# Designing a minibinder for an HTH hxlR-type domain

The target is an HTH hxlR-type domain-containing protein from the Bacteroidota/Chlorobiota group.

Target sequence: MENNLNPAHCPAMDTIALIGGRWKVVILHVLSKHARRFGEISVRVPSISRKVLTEQLKELEADGLISRKQYNELPRKVEYALTEYGESLCPLLAYIAAWTKESVHTRLN

Starting binder sequence: SPSPAEEARDAELLDRARAAKALIEDFARRGDSLEELARAYKVIIDIESRKTSNPDVRRQLRSIFEELLEFLRRVAEERAQ

Structure prediction before any mutation:
Amino acid sequence: MENNLNPAHCPAMDTIALIGGRWKVVILHVLSKHARRFGEISVRVPSISRKVLTEQLKELEADGLISRKQYNELPRKVEYALTEYGESLCPLLAYIAAWTKESVHTRLN
Amino acid sequence: SPSPAEEARDAELLDRARAAKALIEDFARRGDSLEELARAYKVIIDIESRKTSNPDVRRQLRSIFEELLEFLRRVAEERAQ
């Protein structure tokens, strides 16, 4: 209902586009809570394919926003975590993620 | 010279950067940390600058960030009064 009051230039939507899209914002928000494995990220990012999640994680790592951490245990455990550079986004990510989650829930935004 | 599609894309990028700056300004008015907000926006601007090959657009993105820094300085001065 309120979506009709949000014209094409919603500031949150514009920030999402600059970060590289809704996938990256949600992934960074998910990782702001703690380090997570690929599957743990996947279930928390609705409708993302495994191929797309892999690509997004590679891009976030290349941008220096996340890192991969491999643990000394069996079976092999790999987690993704925010870097210090990525943590600098935390104040914005909380608001944007809440806005994004609400918008997805209301269908088309 | 850049194509019409590239020009339209870059113009939208700059418009979105200005709109996102306004979002950061709203957070600043709510009393949030001005330094943390500036650092967050700088990360965003740095990432987006790598997505265009046009040096004029990169300079404009930096200028938008500098405008935000000036706004945040004014907010800090107001808080000190």

All structures and binding outcomes here are computed predictions, with no measurements behind them.

## The helical faces around target T15, L18 and Y85

How does the binder substitution A20->H change binding to the target? It is predicted to erode binding. A20, on the binder's first helix, rests against target T15, and with histidine there the binder has no reliable modelled position. The likely reason is that a ring cannot fit where alanine's methyl group sits. The starting design remains the current lead.

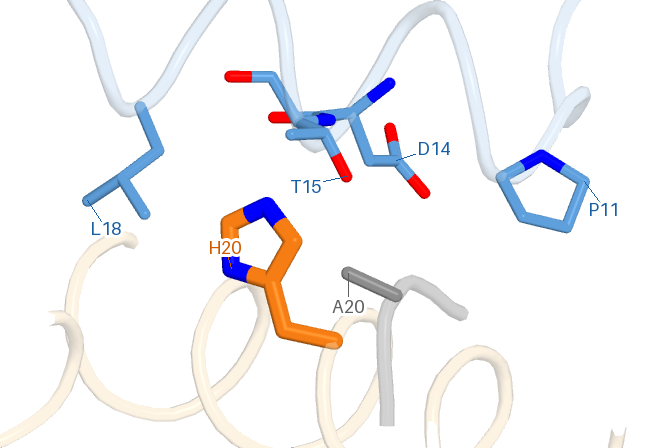
Binder A20->H beside target P11, D14, T15 and L18, with the old side chain in gray, the new one in orange and target residues in blue. Here and below, any dashes link polar atoms that lie close in one sampled model; the text counts only contacts that most of the models share.

Does A19->K + V43->Y + I47->K make the association less stable? Yes, the predicted association becomes less stable. Binder A19 lies against target D14, while on the second helix V43 meets target Y85 and L89, and I47 meets target D63 and L65. The variant cannot be placed with confidence. Adding bulk and charge to a largely nonpolar patch may be the trouble, though no single substitution can be blamed.

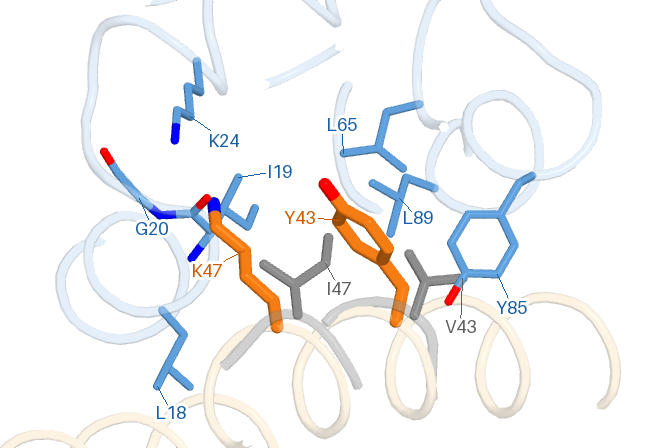
V43->Y + I47->K laid onto the earlier design's pose, near target L65, Y85 and L89.

Does Y41->M + E48->K + S49->A leave binding unchanged? No, predicted binding goes down. Of these second-helix residues, only E48 has a steady partner, target L18, and the variant's own contacts are uncertain. The charge reversal is one suspect, but the other substitutions could matter through the binder's fold.

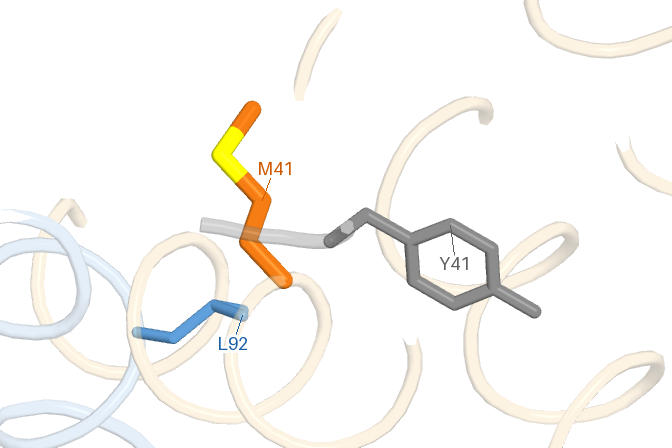
Y41->M laid onto the earlier design's pose, with target L92.

Would E48->L help or hurt the interaction? It is predicted to help, and this variant becomes the current lead. Binder E48 leans on target L18, whereas the leucine has no lasting contact with the target. The contacts therefore do not explain the gain.

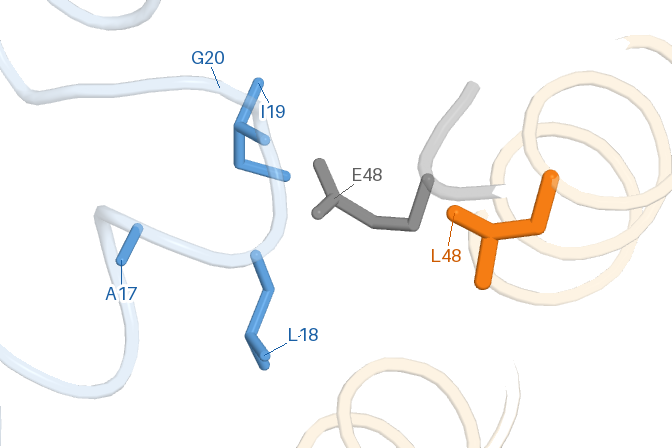
E48->L beside target A17, L18, I19 and G20.

## The loop and helices facing target Y95 and D63

Does the S33->W + D46->L variant bind less well than the current lead? Yes, it is predicted to bind far less well. S33, in the binder's loop, makes a backbone hydrogen bond to target Y95, and D46 on the second helix touches and hydrogen-bonds to target Y85. No dependable arrangement emerges for the variant. Leucine's side chain cannot make aspartate's hydrogen bond, and tryptophan may crowd the loop, so either could contribute.

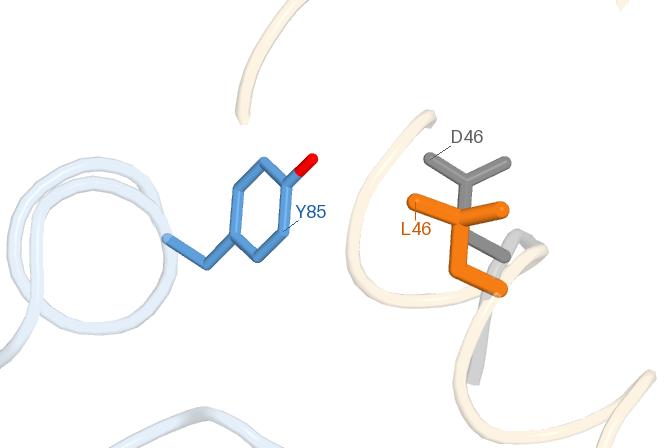
D46->L beside target Y85.

What does L23->I + S33->E + E36->L do to binding? It sharply erodes predicted binding. Binder L23, on the first helix, touches target I96. E36, on the second, lies against target P91 and joins the backbone of binder S33 in hydrogen-bonding to target Y95. The variant's placement is unresolved. Leucine lacks the carboxylate of E36, so disturbed bonding around that tyrosine is a plausible cause.

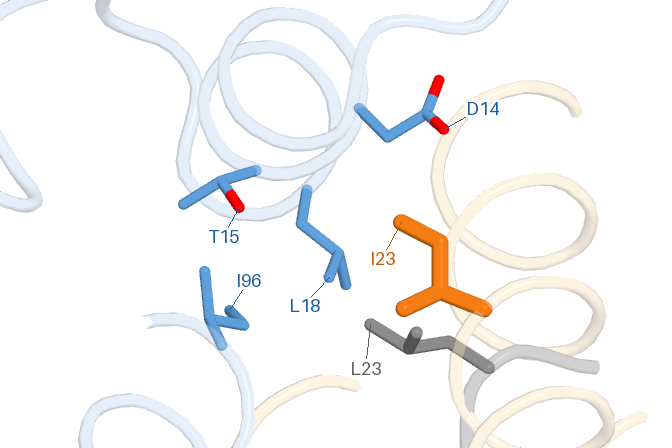
L23->I with target D14, T15, L18 and I96.

Does L23->T + E36->Y destabilize the association? Yes, the complex is expected to be much less stable, and its geometry is in doubt. Threonine offers target I96 less nonpolar surface than leucine does, and tyrosine puts a large ring where glutamate fits against target P91 and Y95. Binder positions 23 and 36 again change together, so their effects cannot be separated.

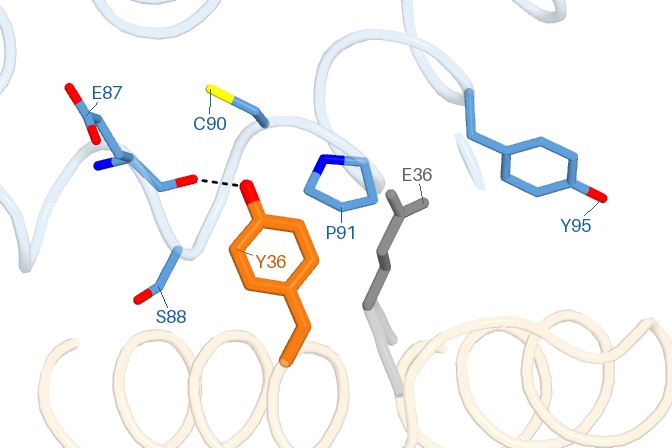
E36->Y near target S88, P91 and Y95.

Is binding the same after A19->M + I44->F + K51->Y? No, predicted binding falls steeply. In the current lead, A19 has no regular partner, but along the second helix I44 sits against target L89 and K51 forms a salt bridge with target D63. The variant finds no convincing fit. Phenylalanine may be too large for its site, and tyrosine has no positive charge to offer the aspartate.

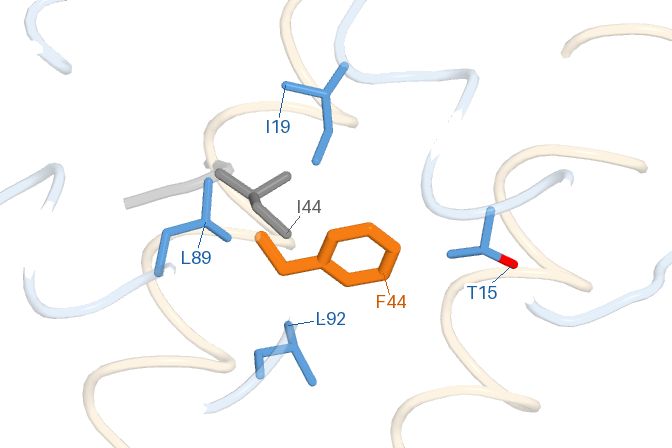
I44->F among target T15, I19, L89 and L92.

Would L37->W + I47->Y + K51->Y help or hurt? It is predicted to hurt badly. These second-helix substitutions put aromatic rings where L37 meets target Y95, I47 meets target L65 and K51 pairs with target D63. Where the binder then sits is unclear. Rings can bury more surface when they have room, but here they may hold the helix away from the target, and the lysine's charge is lost too.

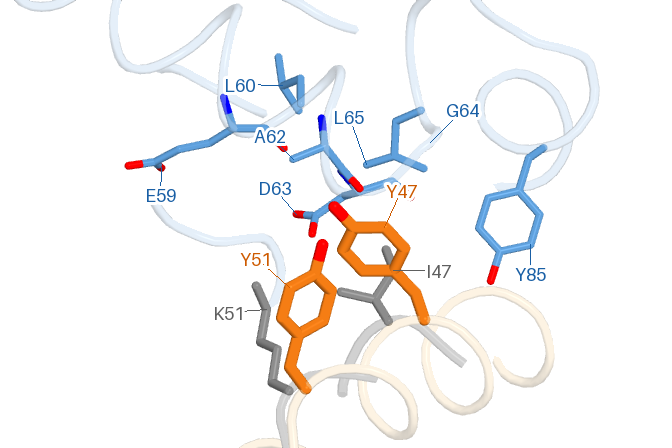
I47->Y + K51->Y laid onto the earlier design's pose, near target D63, L65 and Y85.

Does the E36->W + V43->K + R50->T variant bind less well than the current lead? Yes, its computed binding is far weaker, with no trustworthy position on the target. Tryptophan replaces the glutamate that bonds to target Y95, and lysine brings charge to valine's place against target Y85 and L89. Threonine is probably too short to reach the backbone of target D63, to which binder R50 hydrogen-bonds. Any of these could be costly.

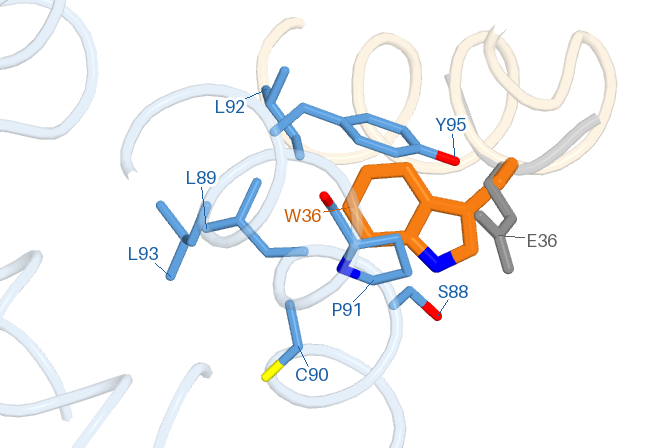
E36->W laid onto the earlier design's pose, near target P91, L92 and Y95.

How does F27->L + D32->A + I47->V change binding? It greatly boosts predicted binding, and all three substitutions join E48->L in the current lead. On the first helix, F27 touches target L92, Y95, I96 and W99, of which leucine keeps Y95 and W99. In the loop, A32 lies against target Y95 as the aspartate does, and position 47 shifts from target L65 to D63. Binder L23 and D26 also pick up target W99, while binder L37 loses target Y95. An uncharged methyl group may suit the tyrosine ring better than a carboxylate, but this step does not isolate that effect.

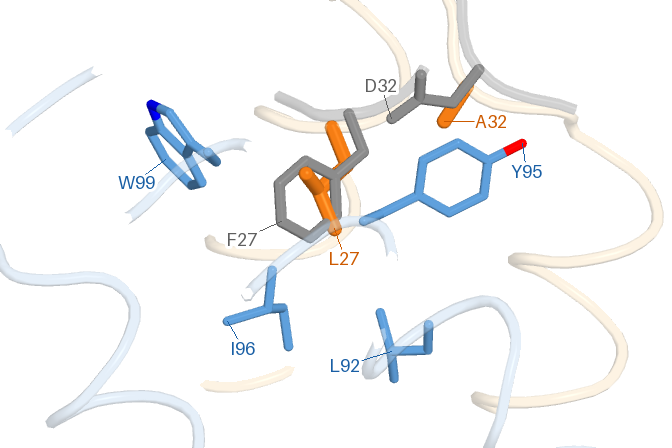
F27->L + D32->A beside target L92, Y95, I96 and W99.

## The second helix across target L18, L65 and L89, and the loop region

Does D15->F + D26->H + V47->I make the association less stable? No, predicted stability is about the same, so the current lead stays. Neither side chain at binder position 15 steadily touches the target, and H26 keeps the aspartate's contact with target W99. I47 reaches target L65 as well as D63, but binder L27 slips off target W99. Gains and losses may be cancelling.

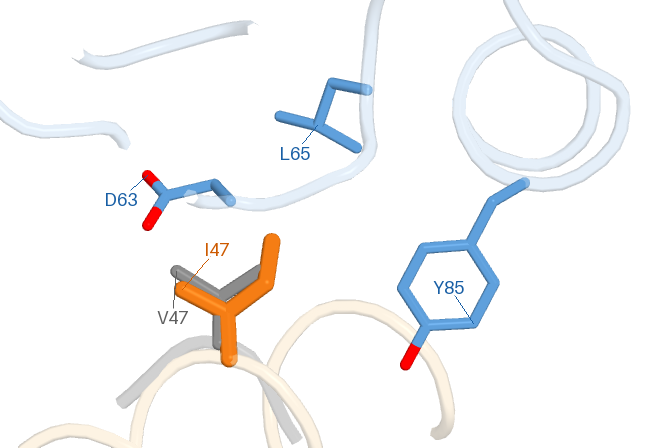
V47->I beside target D63, L65 and Y85.

Does V47->I + L48->E leave binding unchanged? No, predicted binding goes up, and both starting residues return to the current lead. I47 spans target D63 and L65, and E48 regains target L18. On the first helix, R16, A19 and A20 settle against target A17, D14 and T15 respectively, although binder D26 and D46 give up their packing against target W99 and Y85. Better seating of the helices may explain the gain. Since E48->L alone is favorable in the starting design, either isoleucine carries this step or the preference at position 48 depends on its surroundings.

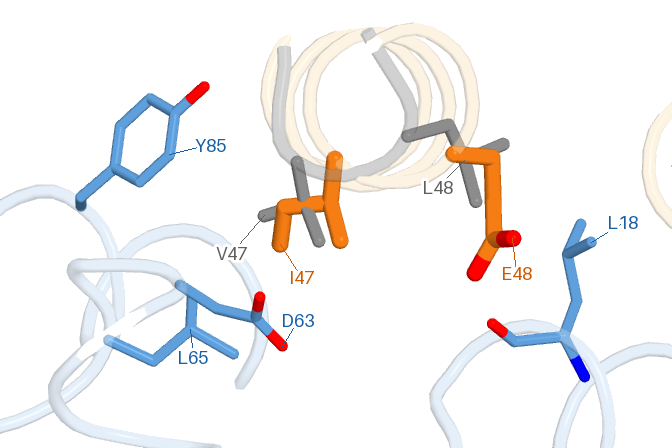
V47->I + L48->E with target L18, D63, L65 and Y85.

Would I44->L help or hurt the interaction? It is expected to hurt. Leucine touches the same target residues as isoleucine, L18, I19 and L89. Farther along the helix, however, binder K51 loses its salt bridge with target D63, while binder D46 gains packing against target Y85. The two side chains differ only in branching, which suggests that shape here influences how the whole helix lies.

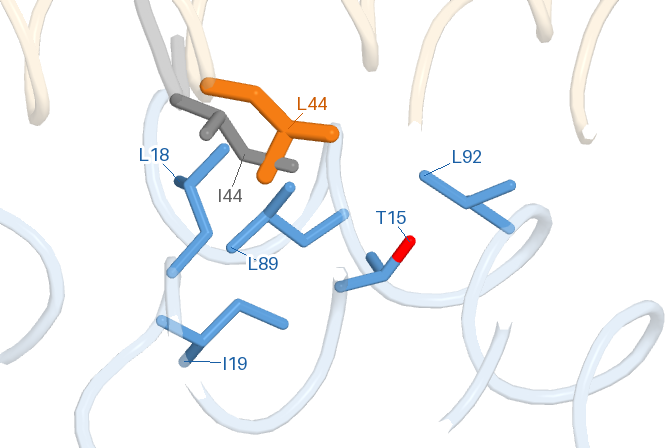
I44->L among target T15, L18, I19, L89 and L92.

Is the L27->F + A32->G + E48->K variant a weaker binder than the current lead? Yes, it is predicted to be much weaker. The residues replaced hold L27 against target Y95 and W99, A32 against target Y95 and E48 against target L18, and the variant has no well-defined binding mode. Phenylalanine fits at position 27 in earlier leads, so suspicion falls more on glycine, which removes the methyl group and may loosen the loop, and on lysine, which also appears in an earlier unfavorable combination.

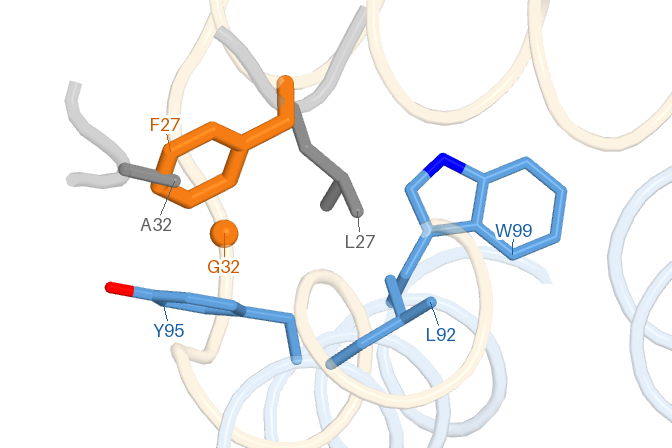
L27->F + A32->G laid onto the earlier design's pose, near target L92, Y95 and W99.

What effect does I44->V + I47->F + R50->I have on binding? It severely erodes predicted binding, leaving the variant's contacts uncertain. Valine may underfill the space between target L18, I19 and L89, while phenylalanine may overfill the one by target D63 and L65. Isoleucine's side chain also cannot replace the hydrogen bond from binder R50 to the backbone of target D63.

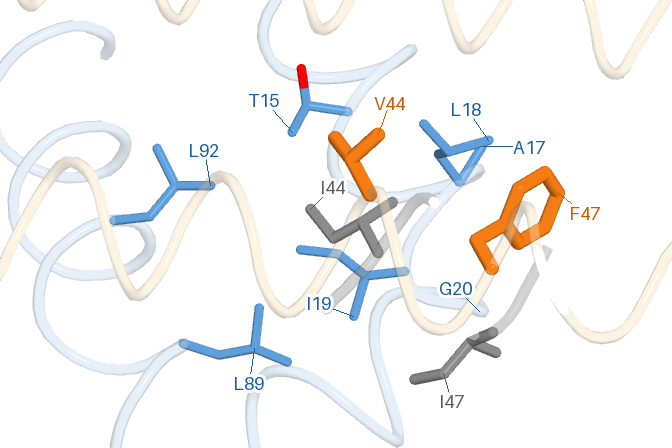
I44->V + I47->F laid onto the earlier design's pose, near target L18, I19, L89 and L92.

## The first helix, from target D14 to W99

Does D15->F make the association less stable? Yes, the modelled association becomes far less stable. Binder D15 has no steady contact, and phenylalanine only grazes target D14, probably leaving much of its ring exposed. The salt bridge from binder K51 to target D63 also disappears. That loss may contribute, but the local contacts hardly account for so large a drop.

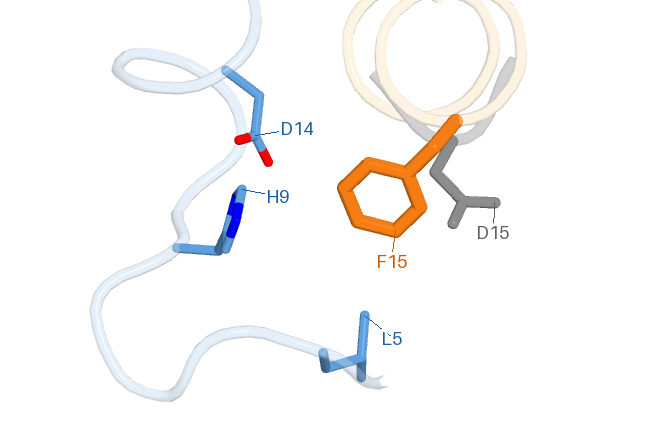
D15->F near target L5, H9 and D14.

Does R16->K leave binding as it is? No, predicted binding drops a long way. Binder R16 lies across target A17 and L18, and with lysine the binder can no longer be positioned reliably. Both residues are positive, so charge alone seems insufficient. Arginine's longer reach and flat guanidinium group probably matter here.

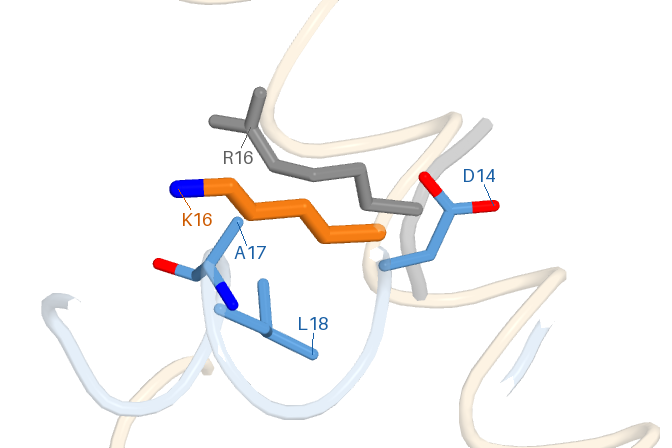
R16->K laid onto the earlier design's pose, beside target D14, A17 and L18.

Would D15->F + L27->F + K51->R help or hurt the interaction? It is predicted to help, and the variant becomes the current lead. F27 keeps leucine's contacts with target Y95 and W99 and extends to target L92 and I96. On the second helix, R51 retains the salt bridge with target D63 without lysine's close approach to the like charge of target K24. Binder R16 gains a salt bridge with target D14, and binder L23 reaches target A12. F15 still only brushes target D14 and is unfavorable alone, so the benefit probably involves F27, R51 or both.

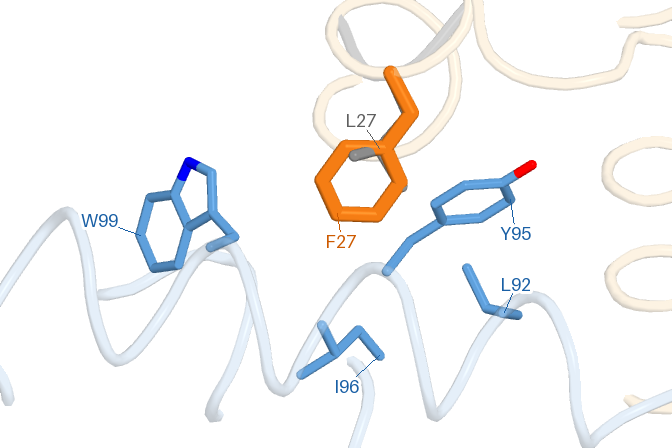
L27->F beside target L92, Y95, I96 and W99.

## The interface as a whole

This variant is the best overall and is predicted to bind far better than the starting design. Its net differences from the start are D15->F + D32->A + K51->R.

Final binder sequence: SPSPAEEARDAELLFRARAAKALIEDFARRGASLEELARAYKVIIDIESRRTSNPDVRRQLRSIFEELLEFLRRVAEERAQ

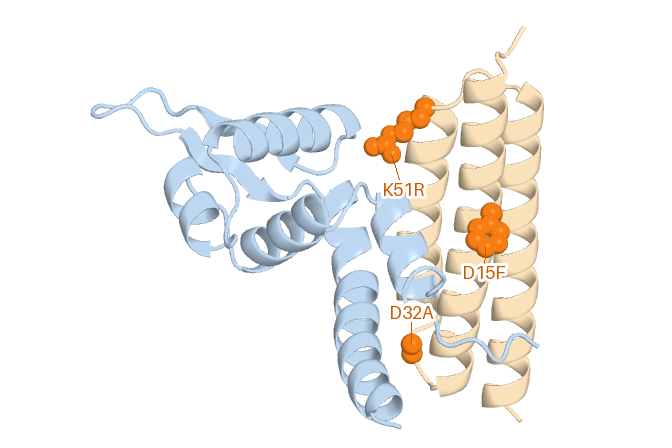
The final complex, with the target in pale blue, the binder in pale orange and side chains that differ from the start as orange spheres.

On the binder's first helix, the predictions favor arginine at 16 against target D14, A17 and L18, and a small residue at 20 against target T15. Binder L23, I24 and F27 supply nonpolar surface for the patch around target L92, Y95, I96 and W99, and leucine also serves at 27. In the loop, the best designs have alanine at 32 and keep S33, which joins binder E36 in hydrogen-bonding to target Y95.

On the second helix, the predictions favor compact aliphatic residues: A40, V43, I44 and I47 cover target L18, I19, L65, Y85 and L89, with isoleucine preferred to leucine at 44. Polar residues border them, with D46 bonding to target Y85, and R50 and a positive residue at 51 engaging target D63. Position 48 can hold glutamate or leucine, depending on context.

The predictions argue against histidine at 20, lysine at 16 and phenylalanine introduced alone at 15. With less certainty, because the evidence comes from combined substitutions, they also discourage aromatic rings along the second helix's contact face, lysine at 43, 47 or 48, and removal of the polar partners of target D63, Y85 and Y95.